A tyrosine sits on a loop in the middle of this site on glycosyl transferase family 2 from Escherichia coli. Around it the target offers a patch of isoleucines and leucines, a strand with backbone groups free for pairing, and several lysines and arginines.

The target sequence is: MIIITVVKNDPDGLLKTYNSVISEIGSGLKCSRWIIKLSSDADVSLKKIINLPDYCHVYTDYDKGIYSAFNQAISKIPSSHENEYVMFLNAGDEIINGQEINKLLDLQRDNIDIFIACAKIQGKEKIIYPISSLIGVGGLNFCHQSILYRVKILKEIPFPEKYKIAGDYAHYLKIQDRDKIICTLIISTFSLDGLSGRSVYKTRLENFKAGFEHNGIREIFNFVKMIIIRVLDKI

The starting design, an 80-residue minibinder, is: MSSKLYKASDKGPGREVYLKIVMAFLIEFLKDEGITSVSYEELEKMAEEIMKKNPKLKIYVTEEMSERADKIVEEYKKKH

This is the structural model for those sequences.
């Protein structure tokens, strides 16, 4: 598998992610490349990392946001790796259960484009399940870092760069009909600290725009269907 | 924690596990949305509709997650 980390001036976050990647590879995770994408030569994110392993590849280029950075990182993956799978692991997030990830990827490698797993919130017992991917309603509980994407799919269908927040959800709506496995394995942890600067309202609005753009008027009916179920409930 | 992954079949004896996993996912979604008015019978129908709309969906579970799903569904049944 391949790991992509996009980071902007976050040496503490990147160190945390680095320690999890090193630990999981040391425990047997089969990782061919770890791509670290920086937006500027002045970026200090690597300041606390003493040794970069041979599988770690650092790229620096100007980007217009996280999804532009993802597409730039994807373009650096050699064509010989197109049948491998990508995990997007943000700085501050952790990979876990690497040997179980190896076993998961071995089950259906020839016919599966997407593995959809679970993530855990750091410091809490809450598990994030990918239910939004099943019902096509908004981006709620969508967890990008719990998805493993075939490289070939990422090269064929780039992330939409017009979104600031919901570009991962908007991308998933375009690929959701590909052959996929949903798995209850927890493959990542993430921190709510990374969400503290985000408006819930802006997130919901952008997720709705992405859903409406893909589904049209049907997106409105999906929301109304959920409301009608509540209204028809016999109290 | 090393747990064996097994495929939940949407046919035969494995269908009950498959349905319970989808119901547990749906319960967590309804909780996050603040929706409390959906009965157990309505929830089961919603989960069956999701399964019908996704005939190619493959679900792999660990024993721990299957047991957790059972608890989530049982608690929901008692309250709704």
């Amino acid at each position: 598998m391949i790991i992509i980390t996009v980071v902007k001036n976050d040496p503490d976050g990147l160190l945390k992610t680095y320690n999890s990647v090193i630990s999981e590879i040391g425990s047997g995770l089969k990782c061919s490349r770890w791509i670290i994408k920086l937006s500027s030569d002045a970026d200090v994110s690597l300041k606390k990392i003493i040794n970069l392993p041979d599988y770690c590849h650092v790229y620096t280029d100007y980007d217009k946001g996280i999804y532009s950075a993802f597409n730039q990182a994807i373009s650096k993956i050699p064509s010989s790796h197109e049948n491998e799978y990508v995990m997007f692991l943000n700085a501050g997030d952790e990979i876990i259960n690497g040997q179980e990830i190896n076993k998961l990827l071995d089950l259906q490698r020839d016919n599966i484009d997407i593995f959809i797993a679970c993530a855990k919130i750091q410091g809490k017992e809450k598990i994030i399940y990918p239910i939004s991917s099943l019902i096509g309603v908004g981006g709620l509980n969508f967890c990008h870092q719990s998805i493993l994407y075939r490289v070939k799919i990422l090269k064929e269908i780039p992330f939409p760069e017009k979104y600031k927040i919901a570009g991962d959800y908007a991308h998933y709506l375009k690929i959701q009909d590909r052959d996929k496995i949903i798995c209850t394995l927890i493959i990542s942890t993430f921190s709510l600290d990374g969400l503290s600067g985000r408006s819930v309202y802006k997130t919901r609005l952008e997720n709705f725009k992405a859903g409406f753009e893909h589904n049209g008027i049907r997106e409105i009916f999906n929301f109304v269907k959920m409301i009608i179920i509540r209204v028809l409930d016999k109290i | 924690m090393s747990s064996k992954l097994y495929k939940a079949s949407d046919k035969g004896p494995g269908r009950e596990v498959y349905l319970k996993i989808v119901m547990a996912f749906l319960i967590e979604f309804l909780k996050d949305e603040g929706i409390t008015s959906v009965s157990y019978e309505e929830l089961e129908k919603m989960a069956e509709e999701i399964m019908k709309k996704n005939p190619k969906l493959k679900i792999y579970v660990t024993e721990e997650m299957s047991e957790r799903a059972d608890k989530i569904v049982e608690e929901y049944k008692k309250k709704h």

The structures and binding effects described here are all computed, and it would take experiments to confirm them.

In the starting model, the binder's first helix lays F25 and E28 against that tyrosine, target Y129. Further along, binder F29 meets target I131, I135 and L140, and binder D32 forms a salt bridge with target K126. The binder's second strand pairs through K58 and Y60 with the backbone of target I182 and T184. From the third helix, binder M65 and R68 reach target I127. Each mutant is compared with the running best, initially this design, and an edit is carried forward only if it comes out ahead.

S37→N leaves predicted binding about the same. The serine, in the loop after the binder's first helix, rests against target D233. Asparagine keeps that contact and adds a backbone hydrogen bond to the same residue, while binder Y60 loses its contact with target C183. The added bond brings no evident net benefit, so serine stays.

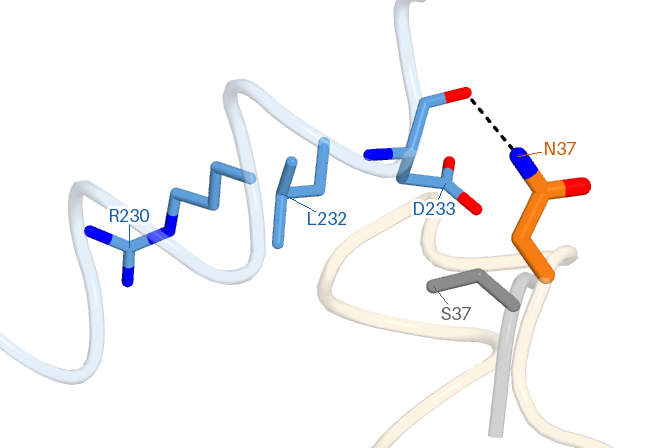
S37→N near target R230, L232 and D233, with the old side chain in gray, the new one in orange and the target's residues in blue. In every panel, a dashed line is a polar contact in that particular model; a bond that most other predictions lack is treated as absent in the text.

R68→Y, in the third helix, is predicted to stabilize the complex. Arginine hydrogen-bonds to the backbone of target E125 and lies against target I127, whereas tyrosine only grazes target Y129. Binder Y60 also slips away from target C183, so the contacts do not explain the gain. One possibility is that removing a positive charge helps near target K126. This mutant becomes the running best.

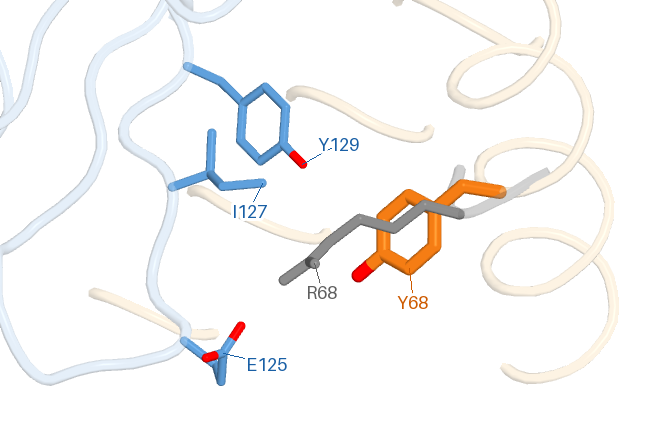
R68→Y with target E125, I127 and Y129.

M65→Q, in the same helix, comes out behind in the prediction. Methionine spans target Y129 and T184. Glutamine gives up the tyrosine and hydrogen-bonds to both the backbone and side chain of T184, while binder T62 loses its own backbone bond to that threonine. The amide seems to compete for a partner already in use, at the price of a nonpolar contact. Methionine is retained.

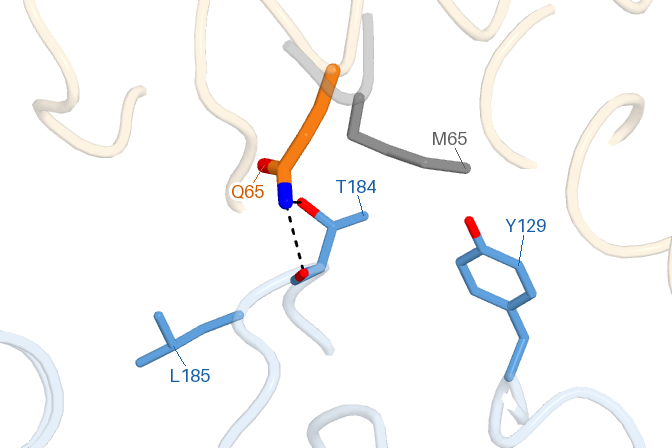
M65→Q beside target Y129, T184 and L185.

With E33→Q, the prediction hardly moves. In the running best, this glutamate at the end of the first helix touches target L140 and forms salt bridges with target R204 and R230. Glutamine replaces these with a hydrogen bond to R230. A neutral polar group appears to serve about as well, perhaps because it costs less to strip of water than a charged one. The running best keeps E33.

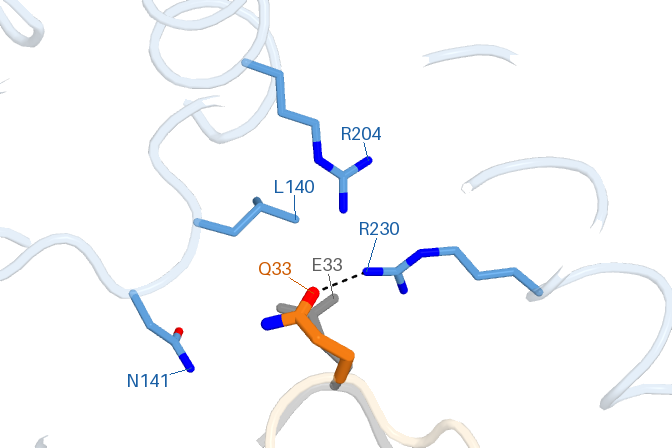
E33→Q among target L140, N141, R204 and R230.

E28→K is predicted to diminish binding and is set aside. Both side chains reach from the first helix to target Y129, although in the mutant binder F25 loses contact with target L134. Charge is a plausible cause, since target K126 lies near this face of the helix and should favor an acid over another lysine.

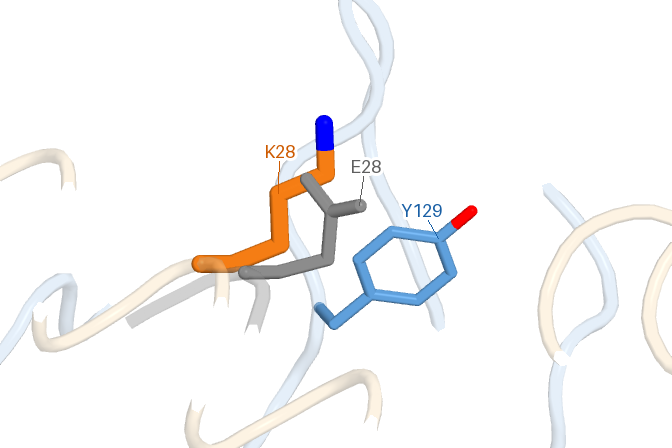
E28→K next to target Y129.

N54→H makes no appreciable difference to predicted binding. From the loop after the binder's second helix, asparagine hydrogen-bonds to the backbone of target L134, while histidine merely brushes target L134 and K180. That bond seems to contribute little on balance. Asparagine remains.

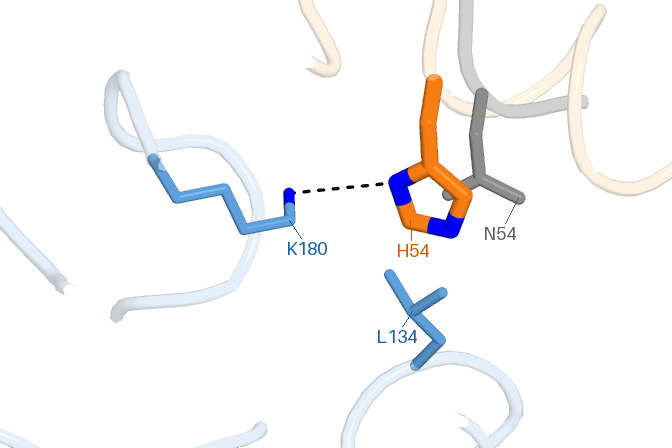
N54→H with target L134 and K180.

M46→Q, in the second helix, brings a predicted loss. Methionine has no lasting contact with the target, and glutamine only skims target K225. Binder L57 and Y60 even gain contacts, with target K180 and C183 respectively, so the interface offers no clear explanation. Methionine may support the binder's own packing in a way that a polar amide cannot, and it stays in place.

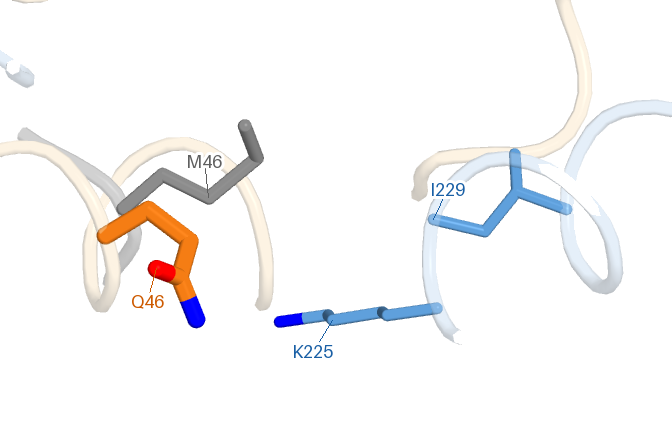
M46→Q near target K225 and I229.

G34→L is predicted to destabilize the complex. Either residue makes only glancing contact with target D233, which suggests a cause within the binder. This position directly follows the first helix, where a chain often turns through backbone angles that are easy for glycine and strained for leucine. The edit is dropped.

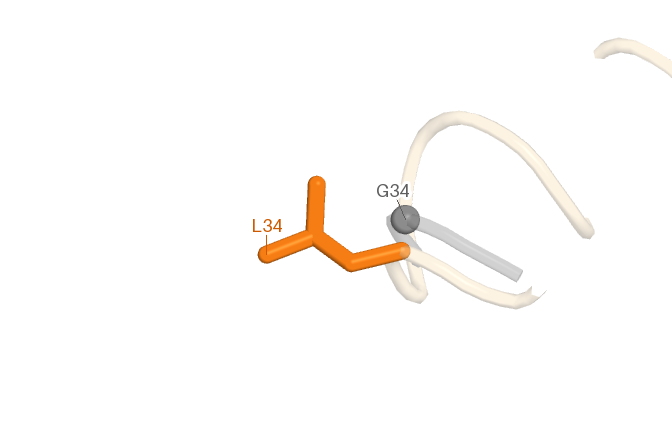
G34→L, with no target residue close enough to be drawn.

V38→I comes out level in the prediction. Neither side chain at this binder loop position has a steady hold on the target, so the extra carbon apparently has nothing to add to the interface. Valine is kept.

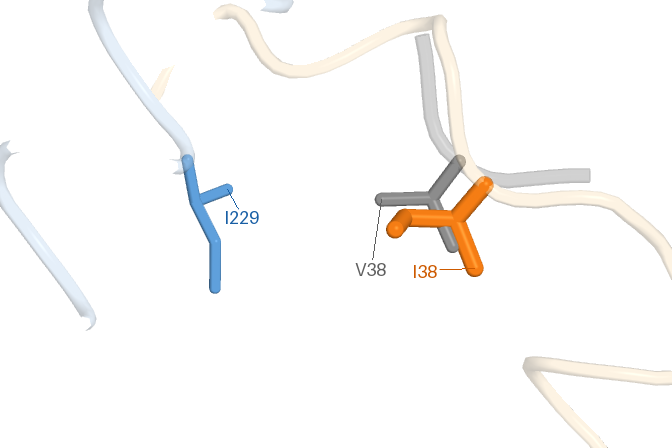
V38→I shown with target I229.

I59→E produces a large predicted loss. The isoleucine, in the binder's second strand, has only slight contact with target I182, yet the mutant cannot be placed on the target with any confidence, so its contacts are unknown. A likely reading is that isoleucine helps hold the pairing strand against the binder's nonpolar interior, where a charge would be costly to bury. The running best is unchanged.

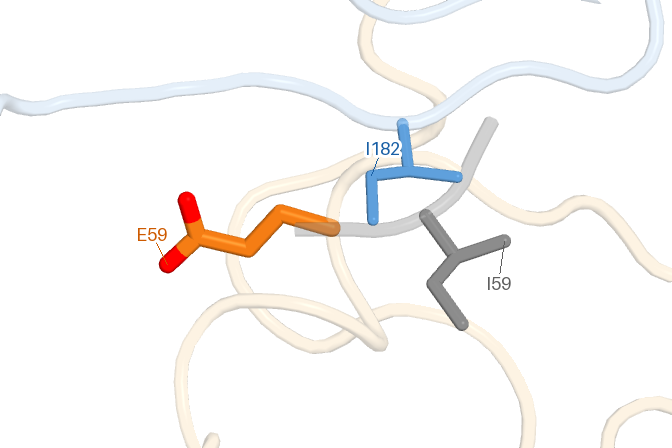
I59→E near target I182, with the mutant laid onto the earlier design's pose.

The I35→G mutant falls behind in the prediction. Isoleucine extends from the loop after the first helix to lie against target I229 and D233, which glycine scarcely reaches. New contacts from binder E33 to target M226 and from binder Y60 to target C183 do not make up the difference. Lost nonpolar surface and a looser loop could both contribute, and isoleucine stays.

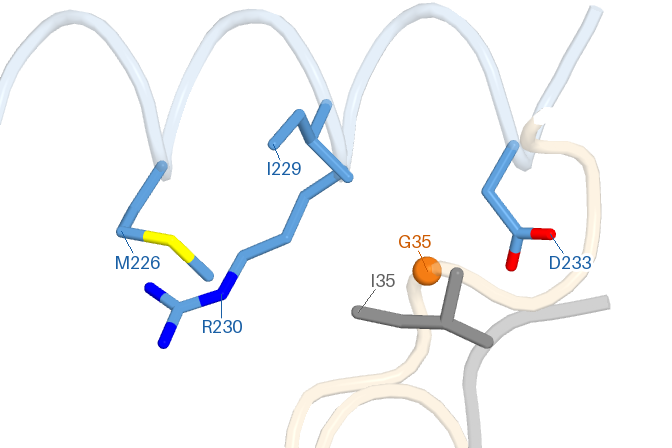
I35→G among target M226, I229, R230 and D233.

A24→L is predicted to boost binding. Alanine in the first helix makes no sustained target contact, but leucine reaches target Y129, whose ring is a natural partner for a nonpolar side chain. Nearby packing rearranges: binder I21, L57 and I59 gain target T184, K180 and I182 respectively, while binder F25, L57 and K58 lose target T184, L134 and I181. Better coverage of the tyrosine is the simplest explanation. L24 joins Y68 in the running best.

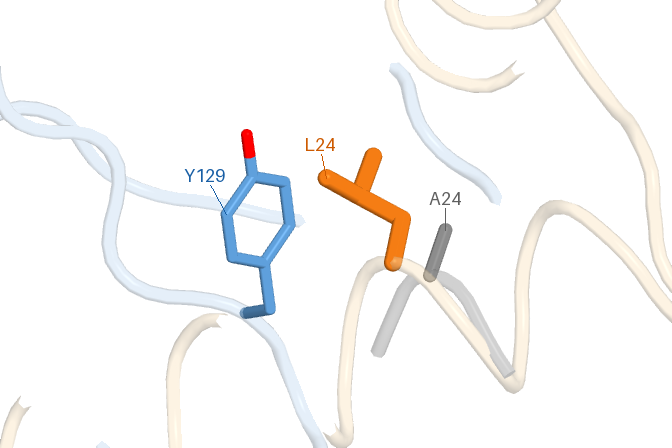
A24→L beside target Y129.

At the same position, L24→Y is predicted to diminish binding. The new ring still lies against target Y129 and adds a hydrogen bond to it. Binder F25 gains contacts with target I182 and T184, but binder I21, I59 and Y60 lose theirs along that stretch, and binder K53 comes close to the like charge of target R218. The bulkier residue may shift the binder enough to outweigh its new bond. Leucine, intermediate in size between alanine and tyrosine, is retained.

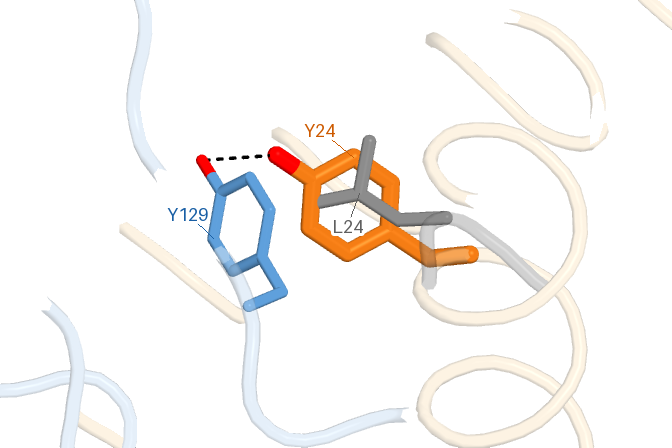
L24→Y beside target Y129.

L57→Q yields a predicted gain. Leucine, in the loop leading into the second strand, rests on target K180 and I182. Glutamine preserves both contacts and adds a hydrogen bond to the K180 backbone, plausibly fastening the end of the strand pairing. Elsewhere, binder Y60 moves from target I181 to L104, binder L5 takes up I181, and binder M65 reaches target I186. Q57 is carried forward with L24 and Y68.

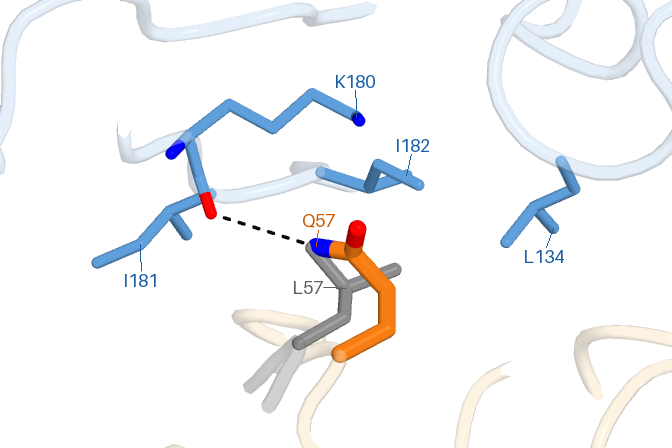
L57→Q with target L134, K180, I181 and I182.

Q57→M comes out far behind in the prediction. Methionine contacts target L134 and I182 but loses target K180, hydrogen bond included. Binder L5, I59 and Y60 also lose target I181, I182 and L104 respectively, and gains elsewhere, such as a bond from binder N54 to the target L134 backbone, do not compensate. Since both leucine and methionine trail glutamine, the amide probably matters more here than nonpolar bulk. Glutamine stays.

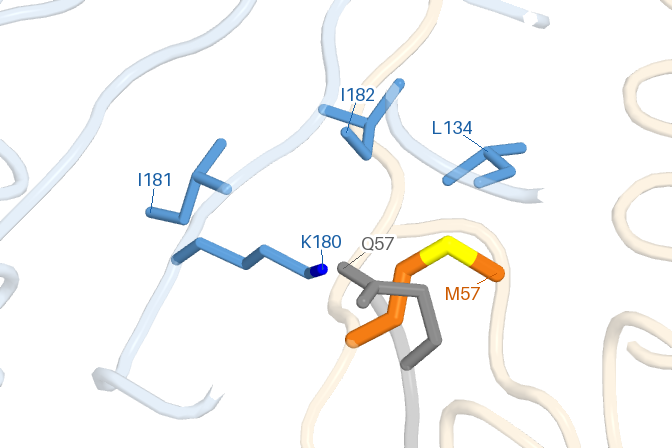
Q57→M with target L134, K180, I181 and I182.

E33→R is predicted to destabilize the complex severely and is not kept. The glutamate's salt bridges to target R204 and R230 vanish, the new arginine finds no stable partner, and the binder adopts a different pose. Repulsion from the target's arginines is the likely cause. Given that glutamine is tolerated here, avoiding a positive charge seems more important than supplying a negative one.

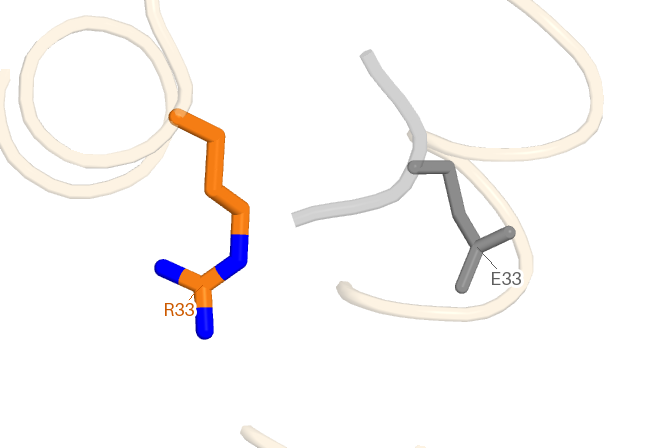
E33→R, with the old binder laid onto the new pose and no target residue close enough to be drawn.

For T36→G, predicted binding is essentially unchanged. Both residues make a backbone hydrogen bond from the binder's loop to target D233. Such a bond needs no particular side chain, which may be why glycine is tolerated here though not at neighboring position 35. Threonine remains.

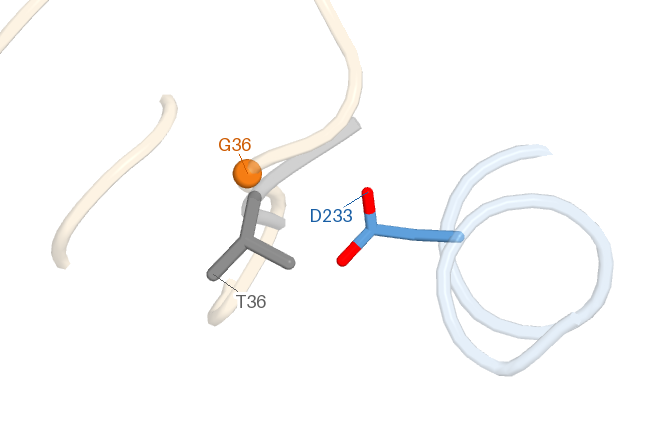
T36→G next to target D233.

F29→Y is neutral in the prediction. Either ring projects from the first helix onto target I131, I135 and L140, and tyrosine exchanges a contact with target M226 for one with target V137. The shared aromatic packing appears to be what counts, with no net benefit from the hydroxyl. Phenylalanine is kept.

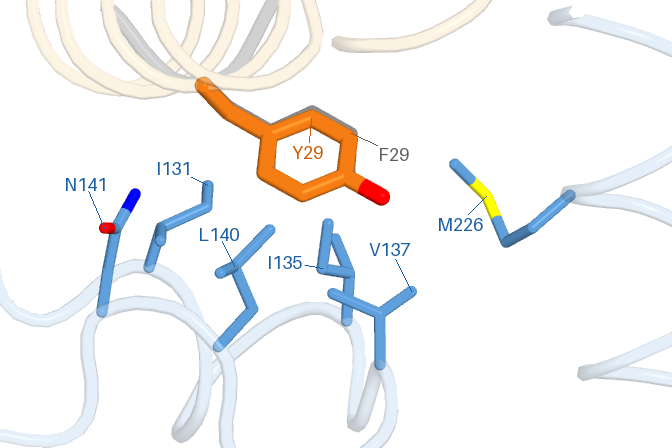
F29→Y among target I131, I135, V137, L140, N141 and M226.

The best design overall carries A24→L + L57→Q + R68→Y. It comes out far ahead of the starting design in the prediction, and its interface is modelled with confidence.

Its sequence is: MSSKLYKASDKGPGREVYLKIVMLFLIEFLKDEGITSVSYEELEKMAEEIMKKNPKQKIYVTEEMSEYADKIVEEYKKKH

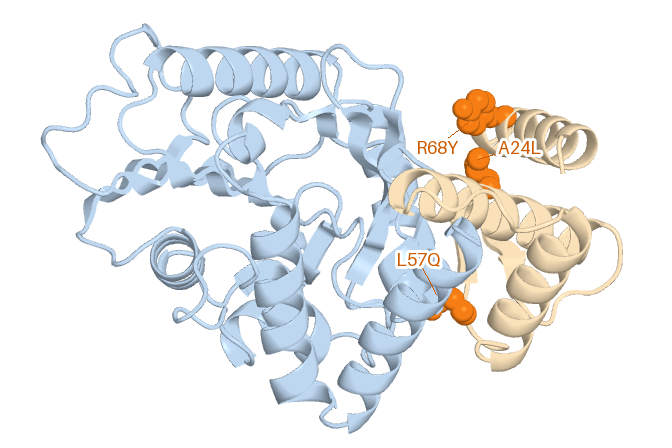
The whole final complex, with the target in pale blue, the binder in pale orange and the side chains that differ from the start as orange spheres.

For this target, the predictions favor a binder helix that covers target Y129 and the nonpolar patch around target I131 and I135. Binder F25, L26 and F29 supply much of that surface, with either phenylalanine or tyrosine acceptable at 29. At binder position 24, leucine is preferred to both alanine and tyrosine. The same helix meets the target's positive charges with acids, binder E28 and D32 facing target K126 and binder E33 facing target R204 and R230. A neutral amide is tolerated at 33, but positive side chains at 28 and 33 are best avoided.

The other modelled anchor is the backbone pairing of binder K58 and Y60 with target I182 and T184, extended by binder T62. Around it, the predictions favor a binder glutamine at 57 that can bond to the target backbone, a nonpolar residue rather than an acid at 59, and methionine over glutamine at 65. They also prefer tyrosine to arginine at 68, for reasons the contacts leave open.

In the binder loop facing target I229 and D233, the predictions favor keeping nonpolar bulk at 35, while the edits tried at 36, 37 and 38 matter little. They also argue for preserving binder G34 and M46, which, like I59 when it is edited, have little direct contact with the target and may instead maintain the binder's shape. An added hydrogen bond is no guarantee of a predicted gain: it accompanies one at binder position 57, where the side chain keeps its packing, but comes with losses at 24 and 65, where other contacts give way.